# Mutating a minibinder against a FERM domain-containing protein

The surface that the binder covers on this protostome FERM domain-containing protein is mostly helical. It combines a patch of leucines with polar and charged side chains and a few loop residues.

Target sequence: FYLQIKRNIYFNKVHCPLNTQCLLASYTVQSELGDFNPIEHQPGYLNNMQLIPEQNEDTERRISELHKLHRGLLPANAELNYLEHAKRLDFYGIDLHKAT

Starting minibinder, 93 residues: SPRARAAREAAYAKFFSPAVQQADEHILNFGEKDNKVFDELIKILATGLEKYSSPGAILKDLEKLLADMEKAGKSEDLINDMRALINIFKQAN

The two are predicted to dock like this:
């Protein structure tokens, strides 16, 4: 369910405002990279991740600032928070059963 | 010292991470309506967390942002969302 929601958001199958995409991406970063670490996560550390379709220096900056806010979240908790915010999105035009 | 630093970091995340998560819906409202307020807000919060600023220091920065929003004539909707966000951090303090 989580992976299907991420795929649908990334491919614009549900309306998702850009800053909402950045917040959701920041939970993905927390789940995959753990807590922000200024030694390991130097400016540009998100360049090699495909987090959102409109990924540029400005959106990566927003994702990074939001990533810092998630200190202490374990991967499962970051994924749950992702889903909590994603539930605000309109899924009426999306058939989630096709993924099976 | 590394153990003491790690203990402070864990305690900080435990007490303030729920407040940040509760504030996310308000943060998103700014992101939909006012990119400048959104950018300043996330900078205040992220800087405070990076530097282990006290909750009181974070609140001072948020109160200053609210005052700047009022001076700039931001909508009542945005002002009320900022007040609700500040209240979340007051209750966590």
């Amino acid at each position: 369910f989580y992976l299907q929601i991420k795929r649908n958001i990334y491919f614009n199958k549900v309306h998702c405002p850009l800053n909402t995409q950045c917040l959701l991406a920041s939970y993905t970063v927390q789940s995959e990279l753990g807590d922000f670490n200024p030694i390991e996560h130097q400016p540009g550390y998100l360049n090699n991740m495909q987090l959102i379709p409109e990924q540029n220096e400005d959106t990566e900056r927003r994702i990074s600032e939001l990533h810092k806010l998630h200190r202490g979240l374990l991967p499962a908790n970051a994924e749950l928070n992702y889903l909590e915010h994603a539930k605000r999105l309109d899924f009426y035009g999306i058939d989630l059963h096709k993924a099976t | 010292s590394p153990r003491a630093r790690a203990a402070r970091e864990a305690a900080y995340a435990k007490f303030f991470s729920p407040a940040v998560q509760q504030a996310d819906e308000h943060i998103l409202n700014f992101g939909e309506k006012d990119n400048k307020v959104f950018d300043e807000l996330i900078k205040i919060l992220a800087t405070g967390l990076e530097k282990y600023s006290s909750p009181g220091a974070i609140l001072k920065d948020l109160e200053k942002l609210l005052a700047d929003m009022e001076k700039a004539g931001k909508s009542e909707d945005l002002i009320n969302d900022m007040r609700a966000l500040i209240n979340i951090f007051k209750q966590a303090n």

The structures and binding effects described here come from computation rather than measurement, and may be mistaken.

The binder meets the target with its first two helices. Helix 1 lies against target Thr20, Leu23, Tyr27 and His85, while helix 2 runs from target Asn19 past Arg62 to Lys68 and Leu69. Each step mutates the template, meaning the best design so far, and is compared with it. All mutations are in the binder.

## Step 1: p.Leu28Phe and p.Asn35Asp

Binder Leu28, in helix 1, rests on target Thr20 and Leu23, and binder Asn35, in helix 2, hydrogen-bonds to target Asn19. With both mutations, computed binding goes up, and this design becomes the template.

Phe28 keeps the leucine's partners and also reaches target His85 and Arg88. Asp35 keeps the hydrogen bond and adds a salt bridge to target Arg62. Broader packing and charge pairing are both plausible causes, and the step cannot separate them.

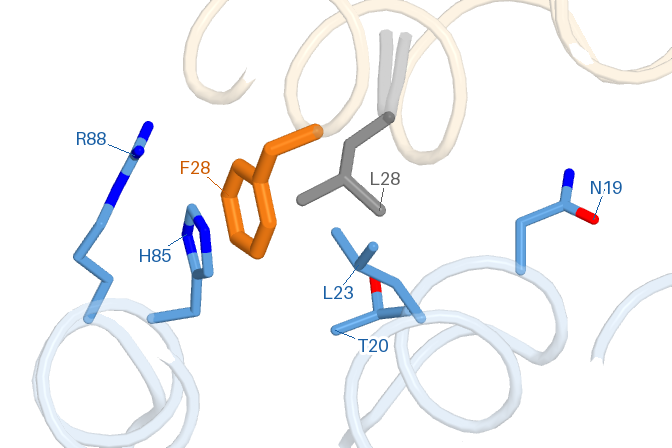
The p.Leu28Phe site with target Asn19, Thr20, Leu23, His85 and Arg88, showing the old side chain in gray, the new one in orange and target residues in blue. Dashes in these pictures mark polar contacts in a single prediction; only those that persist from model to model count as bonds in the text.

## Step 2: p.Glu32His

Binder Glu32, in helix 1, only grazes target Thr20 and Arg88. The mutation is predicted to be deleterious and is not kept.

His32 packs on target Pro17, but binder Asp24 stops packing on target His85, and binder Asp39 loses a salt bridge to target Arg61. In this template, the new contact apparently does not repay the losses.

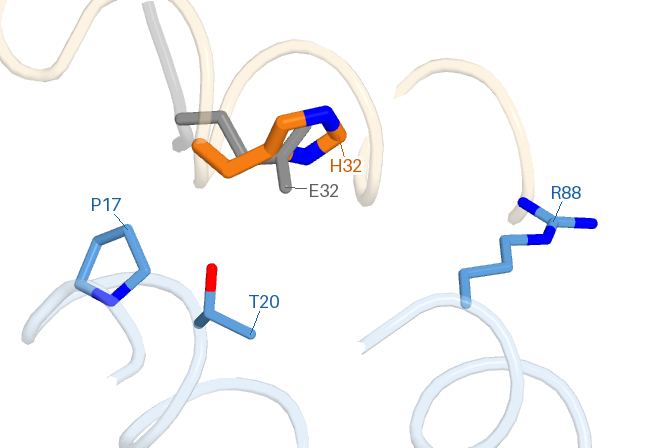
Position 32 in p.Glu32His, with target Pro17, Thr20 and Arg88.

## Step 3: p.Val20Trp and p.Asn29Glu

In helix 1, binder Val20 sits against target Leu69, and Asn29 hydrogen-bonds to target Arg88. Together the mutations are expected to hurt, so the template stands.

Trp20 spreads over target Leu66, Leu69 and His70 and hydrogen-bonds to the histidine. Glu29 finds no lasting partner, despite a charge that might suit the arginine. The lost hydrogen bond or the indole's bulk could be responsible.

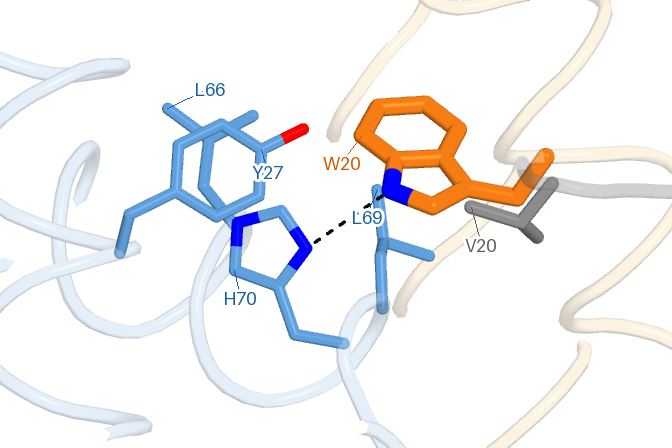
The p.Val20Trp site beside target Tyr27, Leu66, Leu69 and His70.

## Step 4: p.Ile27Val and p.Leu49Arg

Binder Ile27, in helix 1, brushes target Leu66 and Leu69, while Leu49, in helix 2, packs against that same Leu69. Computed binding goes down, and both mutations are dropped.

Val27 has no stable contact with the target. Arg49 leaves the leucine and lies against target Arg71, bringing two positive charges together. Trading hydrophobic contact for repulsion is a likely cost, though the shorter valine may contribute.

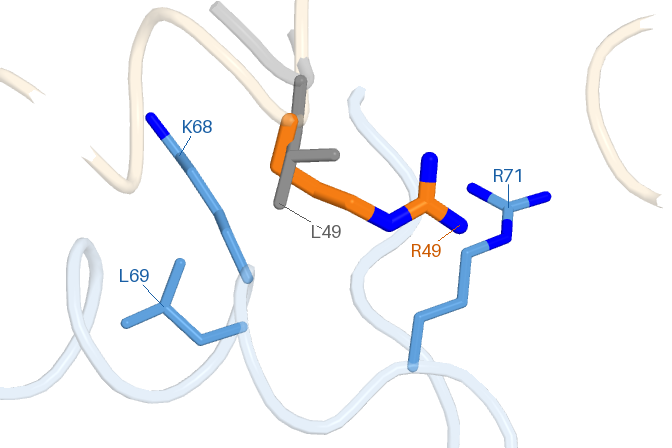
Target Lys68, Leu69 and Arg71 around p.Leu49Arg.

## Step 5: p.Ala13Val

Binder Ala13, in helix 1, makes only glancing contact with target Arg71. The mutation is predicted to be neutral and is not carried forward.

Val13 does pack on the arginine, but a small contact with a flexible loop side chain is probably worth little.

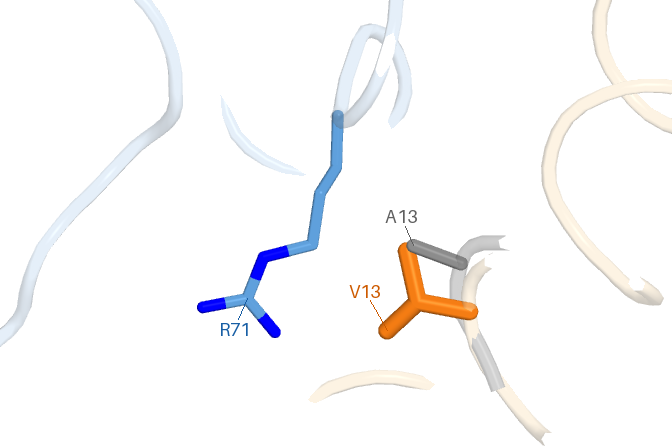
The p.Ala13Val site next to target Arg71.

## Step 6: p.Ile27Leu and p.Asp35Tyr

Binder Ile27 lies at the fringe of target Leu66 and Leu69, and Asp35 bonds with target Asn19 and Arg62. Computed binding falls sharply, leaving the template as it is.

Leu27 just skims target Leu23. Tyr35 has a backbone hydrogen bond with target Asn19 but no salt bridge, and binder Ile42 comes off target Glu65. A large ring may fit this polar spot poorly, although its effect is not isolated.

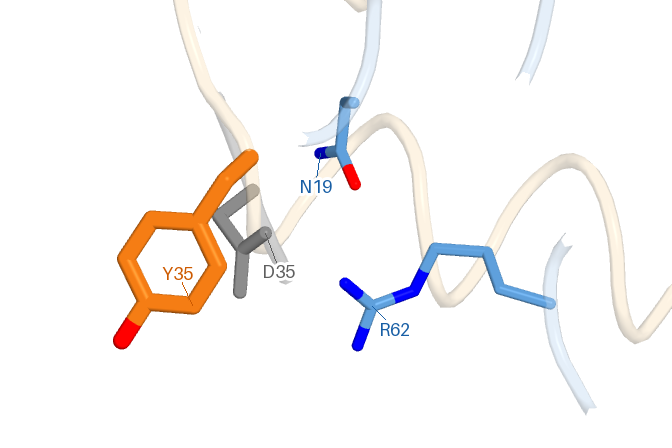
Position 35 in p.Asp35Tyr, with target Asn19 and Arg62.

## Step 7: p.Glu25Asp and p.Phe38Tyr

Binder Glu25, in helix 1, forms a salt bridge with target Arg88, and Phe38, in helix 2, packs against target Asn19 and Leu66. The pair is predicted to be deleterious and is discarded.

Asp25 preserves its bridge, whereas Tyr38 keeps only the asparagine contact. The bridges from binder Asp35 and Asp39 to target Arg62 and Arg61, respectively, also disappear. The added hydroxyl may suit the leucine patch poorly and shift helix 2.

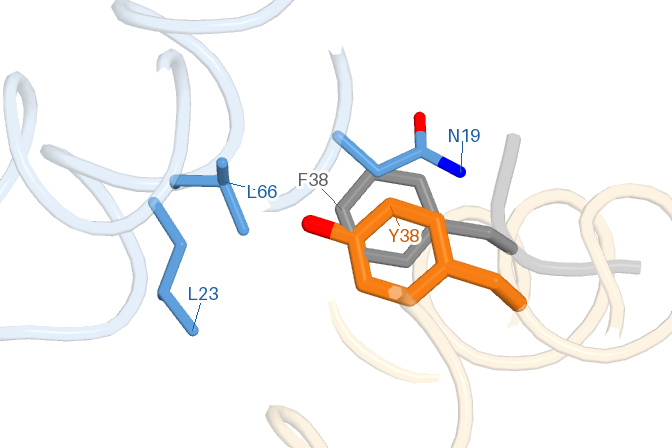
The p.Phe38Tyr site among target Asn19, Leu23 and Leu66.

## Step 8: p.Ala6Pro and p.Leu45Glu

Binder Ala6, early in helix 1, has no persistent target contact, while Leu45, in helix 2, leans on target Leu69. These mutations are expected to hurt badly, and neither is kept.

The model can no longer place the binder reliably. Proline can disrupt a helix, and glutamate puts a charge against a hydrophobic surface, so either is a candidate cause.

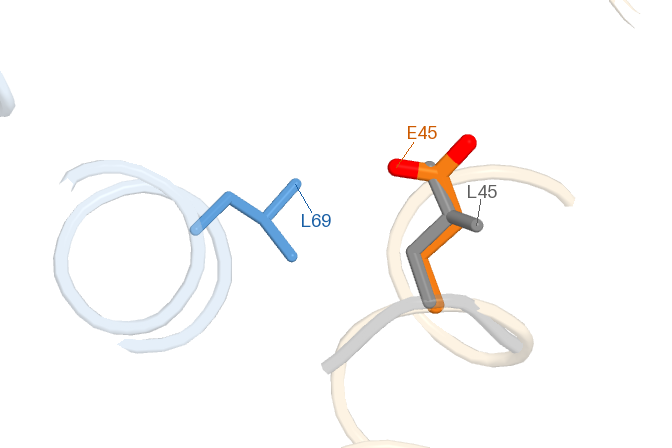
The p.Leu45Glu site and target Leu69.

## Step 9: p.Glu50Ser

Binder Glu50, in helix 2, makes a salt bridge to target Lys68. Computed binding is essentially unchanged, and the template retains the glutamate.

Ser50 has no regular partner, while binder Asp39 gains packing on target Arg62. The bridge seems dispensable, as pairs exposed to water often are.

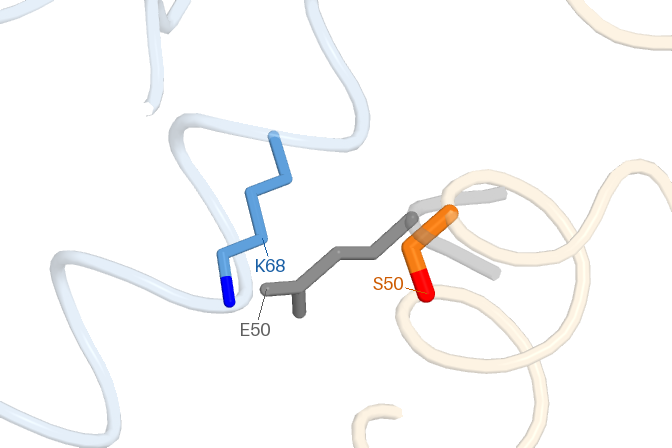
Position 50 in p.Glu50Ser, beside target Lys68.

## Step 10: p.Glu25Leu and p.Lys43Arg

Binder Glu25 pairs with target Arg88, and Lys43, in helix 2, sits near the similarly charged target Arg61. The combination is expected to hurt and is set aside.

Leu25 packs on the arginine but cannot balance its charge, and Arg43 hardly reaches target Glu65. Binder Asp39 also loses its bridge to target Arg62. The missing charge pairs may explain the decline.

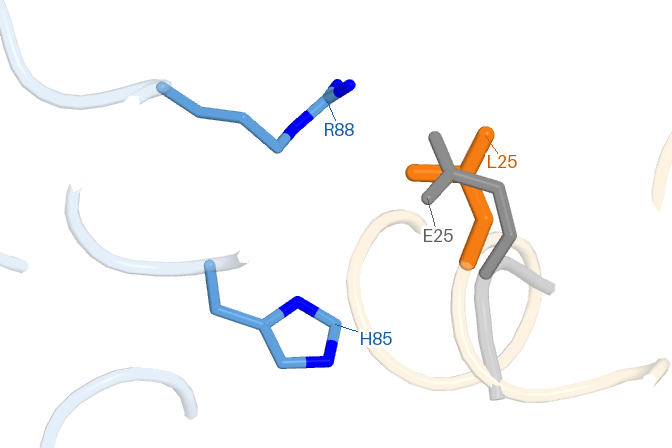
The p.Leu25 substitution p.Glu25Leu, with target His85 and Arg88.

## Step 11: p.Leu45Glu

Binder Leu45, which rests on target Leu69, is now mutated alone. The change is predicted to be strongly deleterious, and the leucine stays.

Again no dependable binding arrangement emerges, so this mutation is enough to account for step 8. Burying a carboxylate against leucine probably strips away its water without supplying a partner.

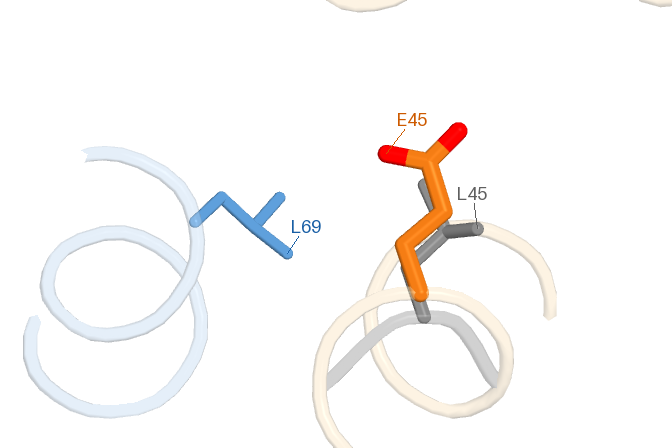
Target Leu69 beside the single mutation p.Leu45Glu.

## Step 12: p.Phe38Ile

Binder Phe38 lies across target Asn19 and Leu66. Computed binding drops with isoleucine, which is not adopted.

Ile38 leaves both partners and merely brushes target Arg62, and binder Asp24 loses its hydrogen bond to target His85. Together with step 7, this suggests that the site needs both the reach and the nonpolar edge of phenylalanine.

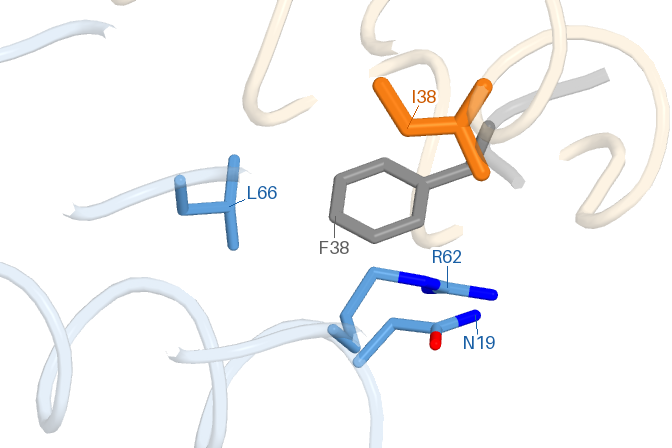
The p.Phe38Ile site with target Asn19, Arg62 and Leu66.

## Step 13: p.Gly31Lys

Binder Gly31, in helix 1, makes a backbone hydrogen bond with target Asn19. Lysine here is expected to hurt severely, so the template is unchanged.

The prediction gives no trustworthy placement for the binder. The chains approach closely at this point, probably leaving too little room for a long, charged side chain.

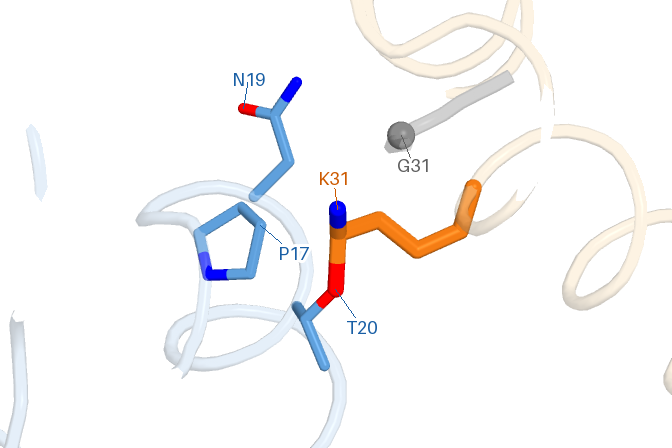
Target Pro17, Asn19 and Thr20 around p.Gly31Lys.

## Step 14: p.Asp35Glu and p.Ala46Pro

Binder Asp35 engages target Asn19 and Arg62, and Ala46, further along helix 2, touches target Glu65. Computed binding goes down steeply, and the pair is dropped.

Glu35 keeps the salt bridge but loses the hydrogen bond. Pro46 packs on target Glu65, Lys68 and Leu69, yet binder Asp39 and Ile42 both lose contacts. Proline lacks the amide hydrogen that a helix needs and may distort helix 2, though the longer acid could share the blame.

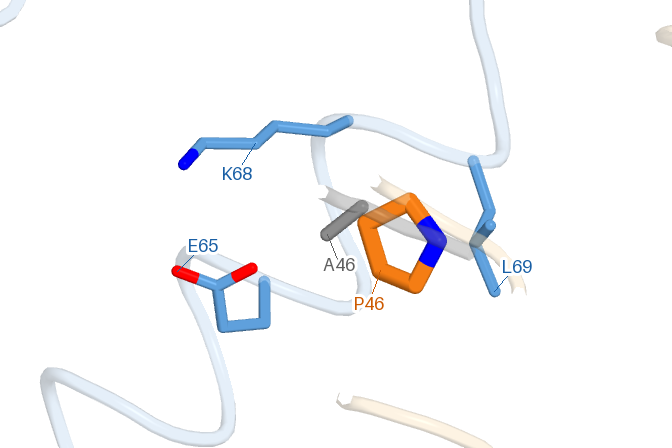
The p.Ala46Pro site facing target Glu65, Lys68 and Leu69.

## Step 15: p.Ala46Leu

The small binder Ala46 packs only on target Glu65. Leucine is predicted to be beneficial and joins the template.

Leu46 covers target Glu65, Lys68 and Leu69, as proline did, but is well suited to a helix. Elsewhere, binder Gln21 gains contact with target Leu73 and Phe28 with target Leu89, and Gly31 makes a backbone hydrogen bond with target Thr20. The added packing appears to outweigh the loss of binder Asp35's bridge to target Arg62 and Asp39's to target Arg61.

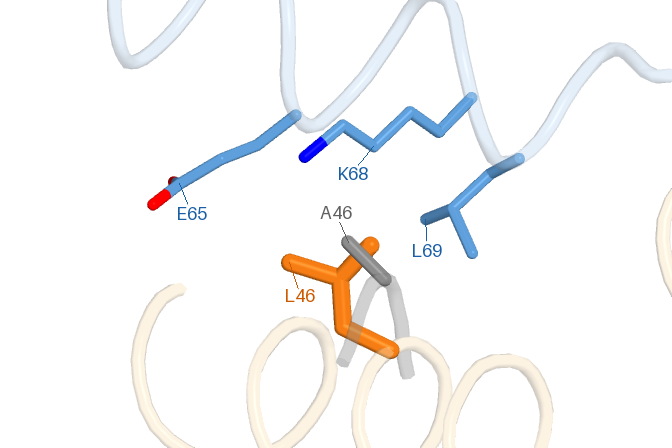
The p.Ala46Leu site facing target Glu65, Lys68 and Leu69.

## Step 16: p.Ser17Lys and p.Phe28Ala

Binder Ser17, in helix 1, hydrogen-bonds to the backbone of target Arg71, and Phe28 nestles among target Thr20, Leu23, His85 and Leu89. The two mutations are expected to hurt and are not retained.

Lys17 packs on target Gly72 and bonds to its backbone instead. Ala28 touches only target His85. Losing the ring's packing is a plausible cost that the lysine does not offset.

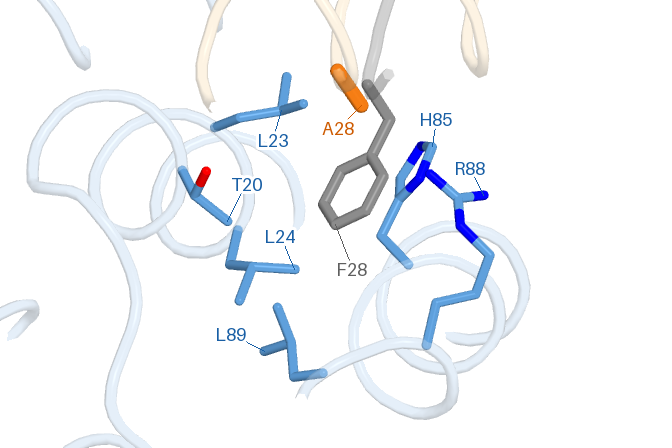
The p.Phe28Ala site with target Thr20, Leu23, Leu24, His85, Arg88 and Leu89.

## Step 17: p.Asp24Arg and p.Phe28Ala

Binder Asp24, in helix 1, hydrogen-bonds to target Tyr27 and His85, one turn from Phe28 and its contacts with target Thr20, Leu23, His85 and Leu89. This pair is predicted to be neutral, and the template stays.

Ala28 again retains only target His85. Arg24, however, hydrogen-bonds to target Asn81 and forms a salt bridge with target Glu84. Binder Gln21 also bonds to that asparagine, and Glu32 pairs with target Arg88. This polar network may compensate for the missing ring.

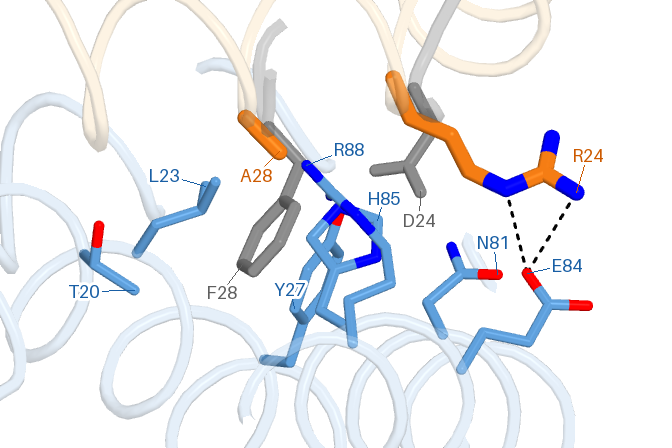
The p.Phe28Ala and p.Asp24Arg sites with target Thr20, Leu23, Tyr27, Asn81, Glu84, His85 and Arg88.

## Step 18: p.Gly31Ala and p.Glu32His

Binder Gly31 has a backbone hydrogen bond with target Thr20, and Glu32 lightly touches target Pro17, Thr20, Arg88 and Leu89. Computed binding goes up, and both mutations enter the template.

Ala31 keeps the bond and packs on target Asn19, so a methyl group evidently fits here. His32 rests on target Pro17 and makes side-chain and backbone hydrogen bonds with target Thr20, which it lacked in step 2. The alanine or the earlier p.Ala46Leu may position it better, but neither new mutation can be credited alone.

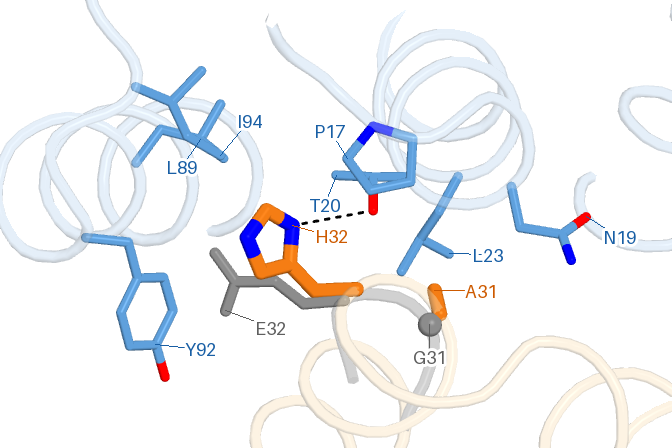
The p.Glu32His and p.Gly31Ala sites with target Pro17, Asn19, Thr20, Leu23, Leu89, Tyr92 and Ile94.

## The resulting design

The best design overall carries p.Leu28Phe, p.Gly31Ala, p.Glu32His, p.Asn35Asp and p.Ala46Leu. Its computed binding is far above that of the starting design, and its interface is modelled with confidence.

Final sequence: SPRARAAREAAYAKFFSPAVQQADEHIFNFAHKDDKVFDELIKILLTGLEKYSSPGAILKDLEKLLADMEKAGKSEDLINDMRALINIFKQAN

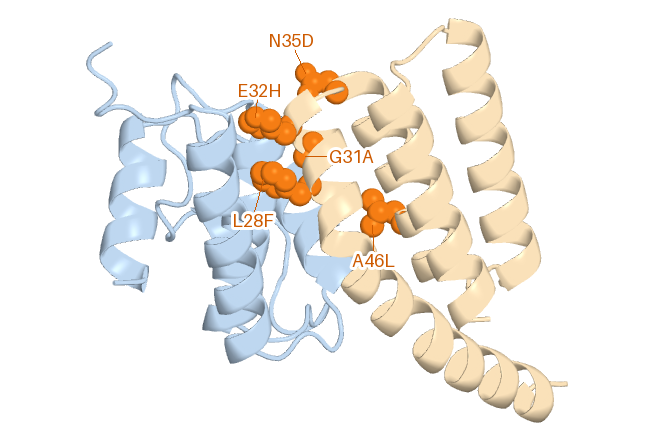
The whole final complex, with the target in pale blue, the binder in pale orange and side chains that differ from the start as orange spheres.

## What this target wants from a binder

The predictions favor hydrophobic cover for target Leu66 and Leu69, supplied by binder Phe38, Ile42, Leu45, Leu46 and Leu49, with Phe16 joining from helix 1. The single mutations give the clearest support: phenylalanine over isoleucine at 38, leucine over glutamate at 45, and leucine over alanine at 46.

Along binder helix 1, they favor Phe28 between target Leu23 and His85, with Asp24 bonding to target Tyr27 and His85, although Arg24 with Ala28 is a comparable alternative. Near target Asn19 and Thr20, they favor a small residue at binder position 31, histidine at 32 in the company of Ala31 and Leu46, and a short polar side chain at 35.

The predictions argue against charge facing target Leu69, a long side chain at binder position 31 and, less certainly, proline within helix 2. Peripheral contacts, such as binder Glu50 with target Lys68 or Val13 with target Arg71, make little difference to computed binding.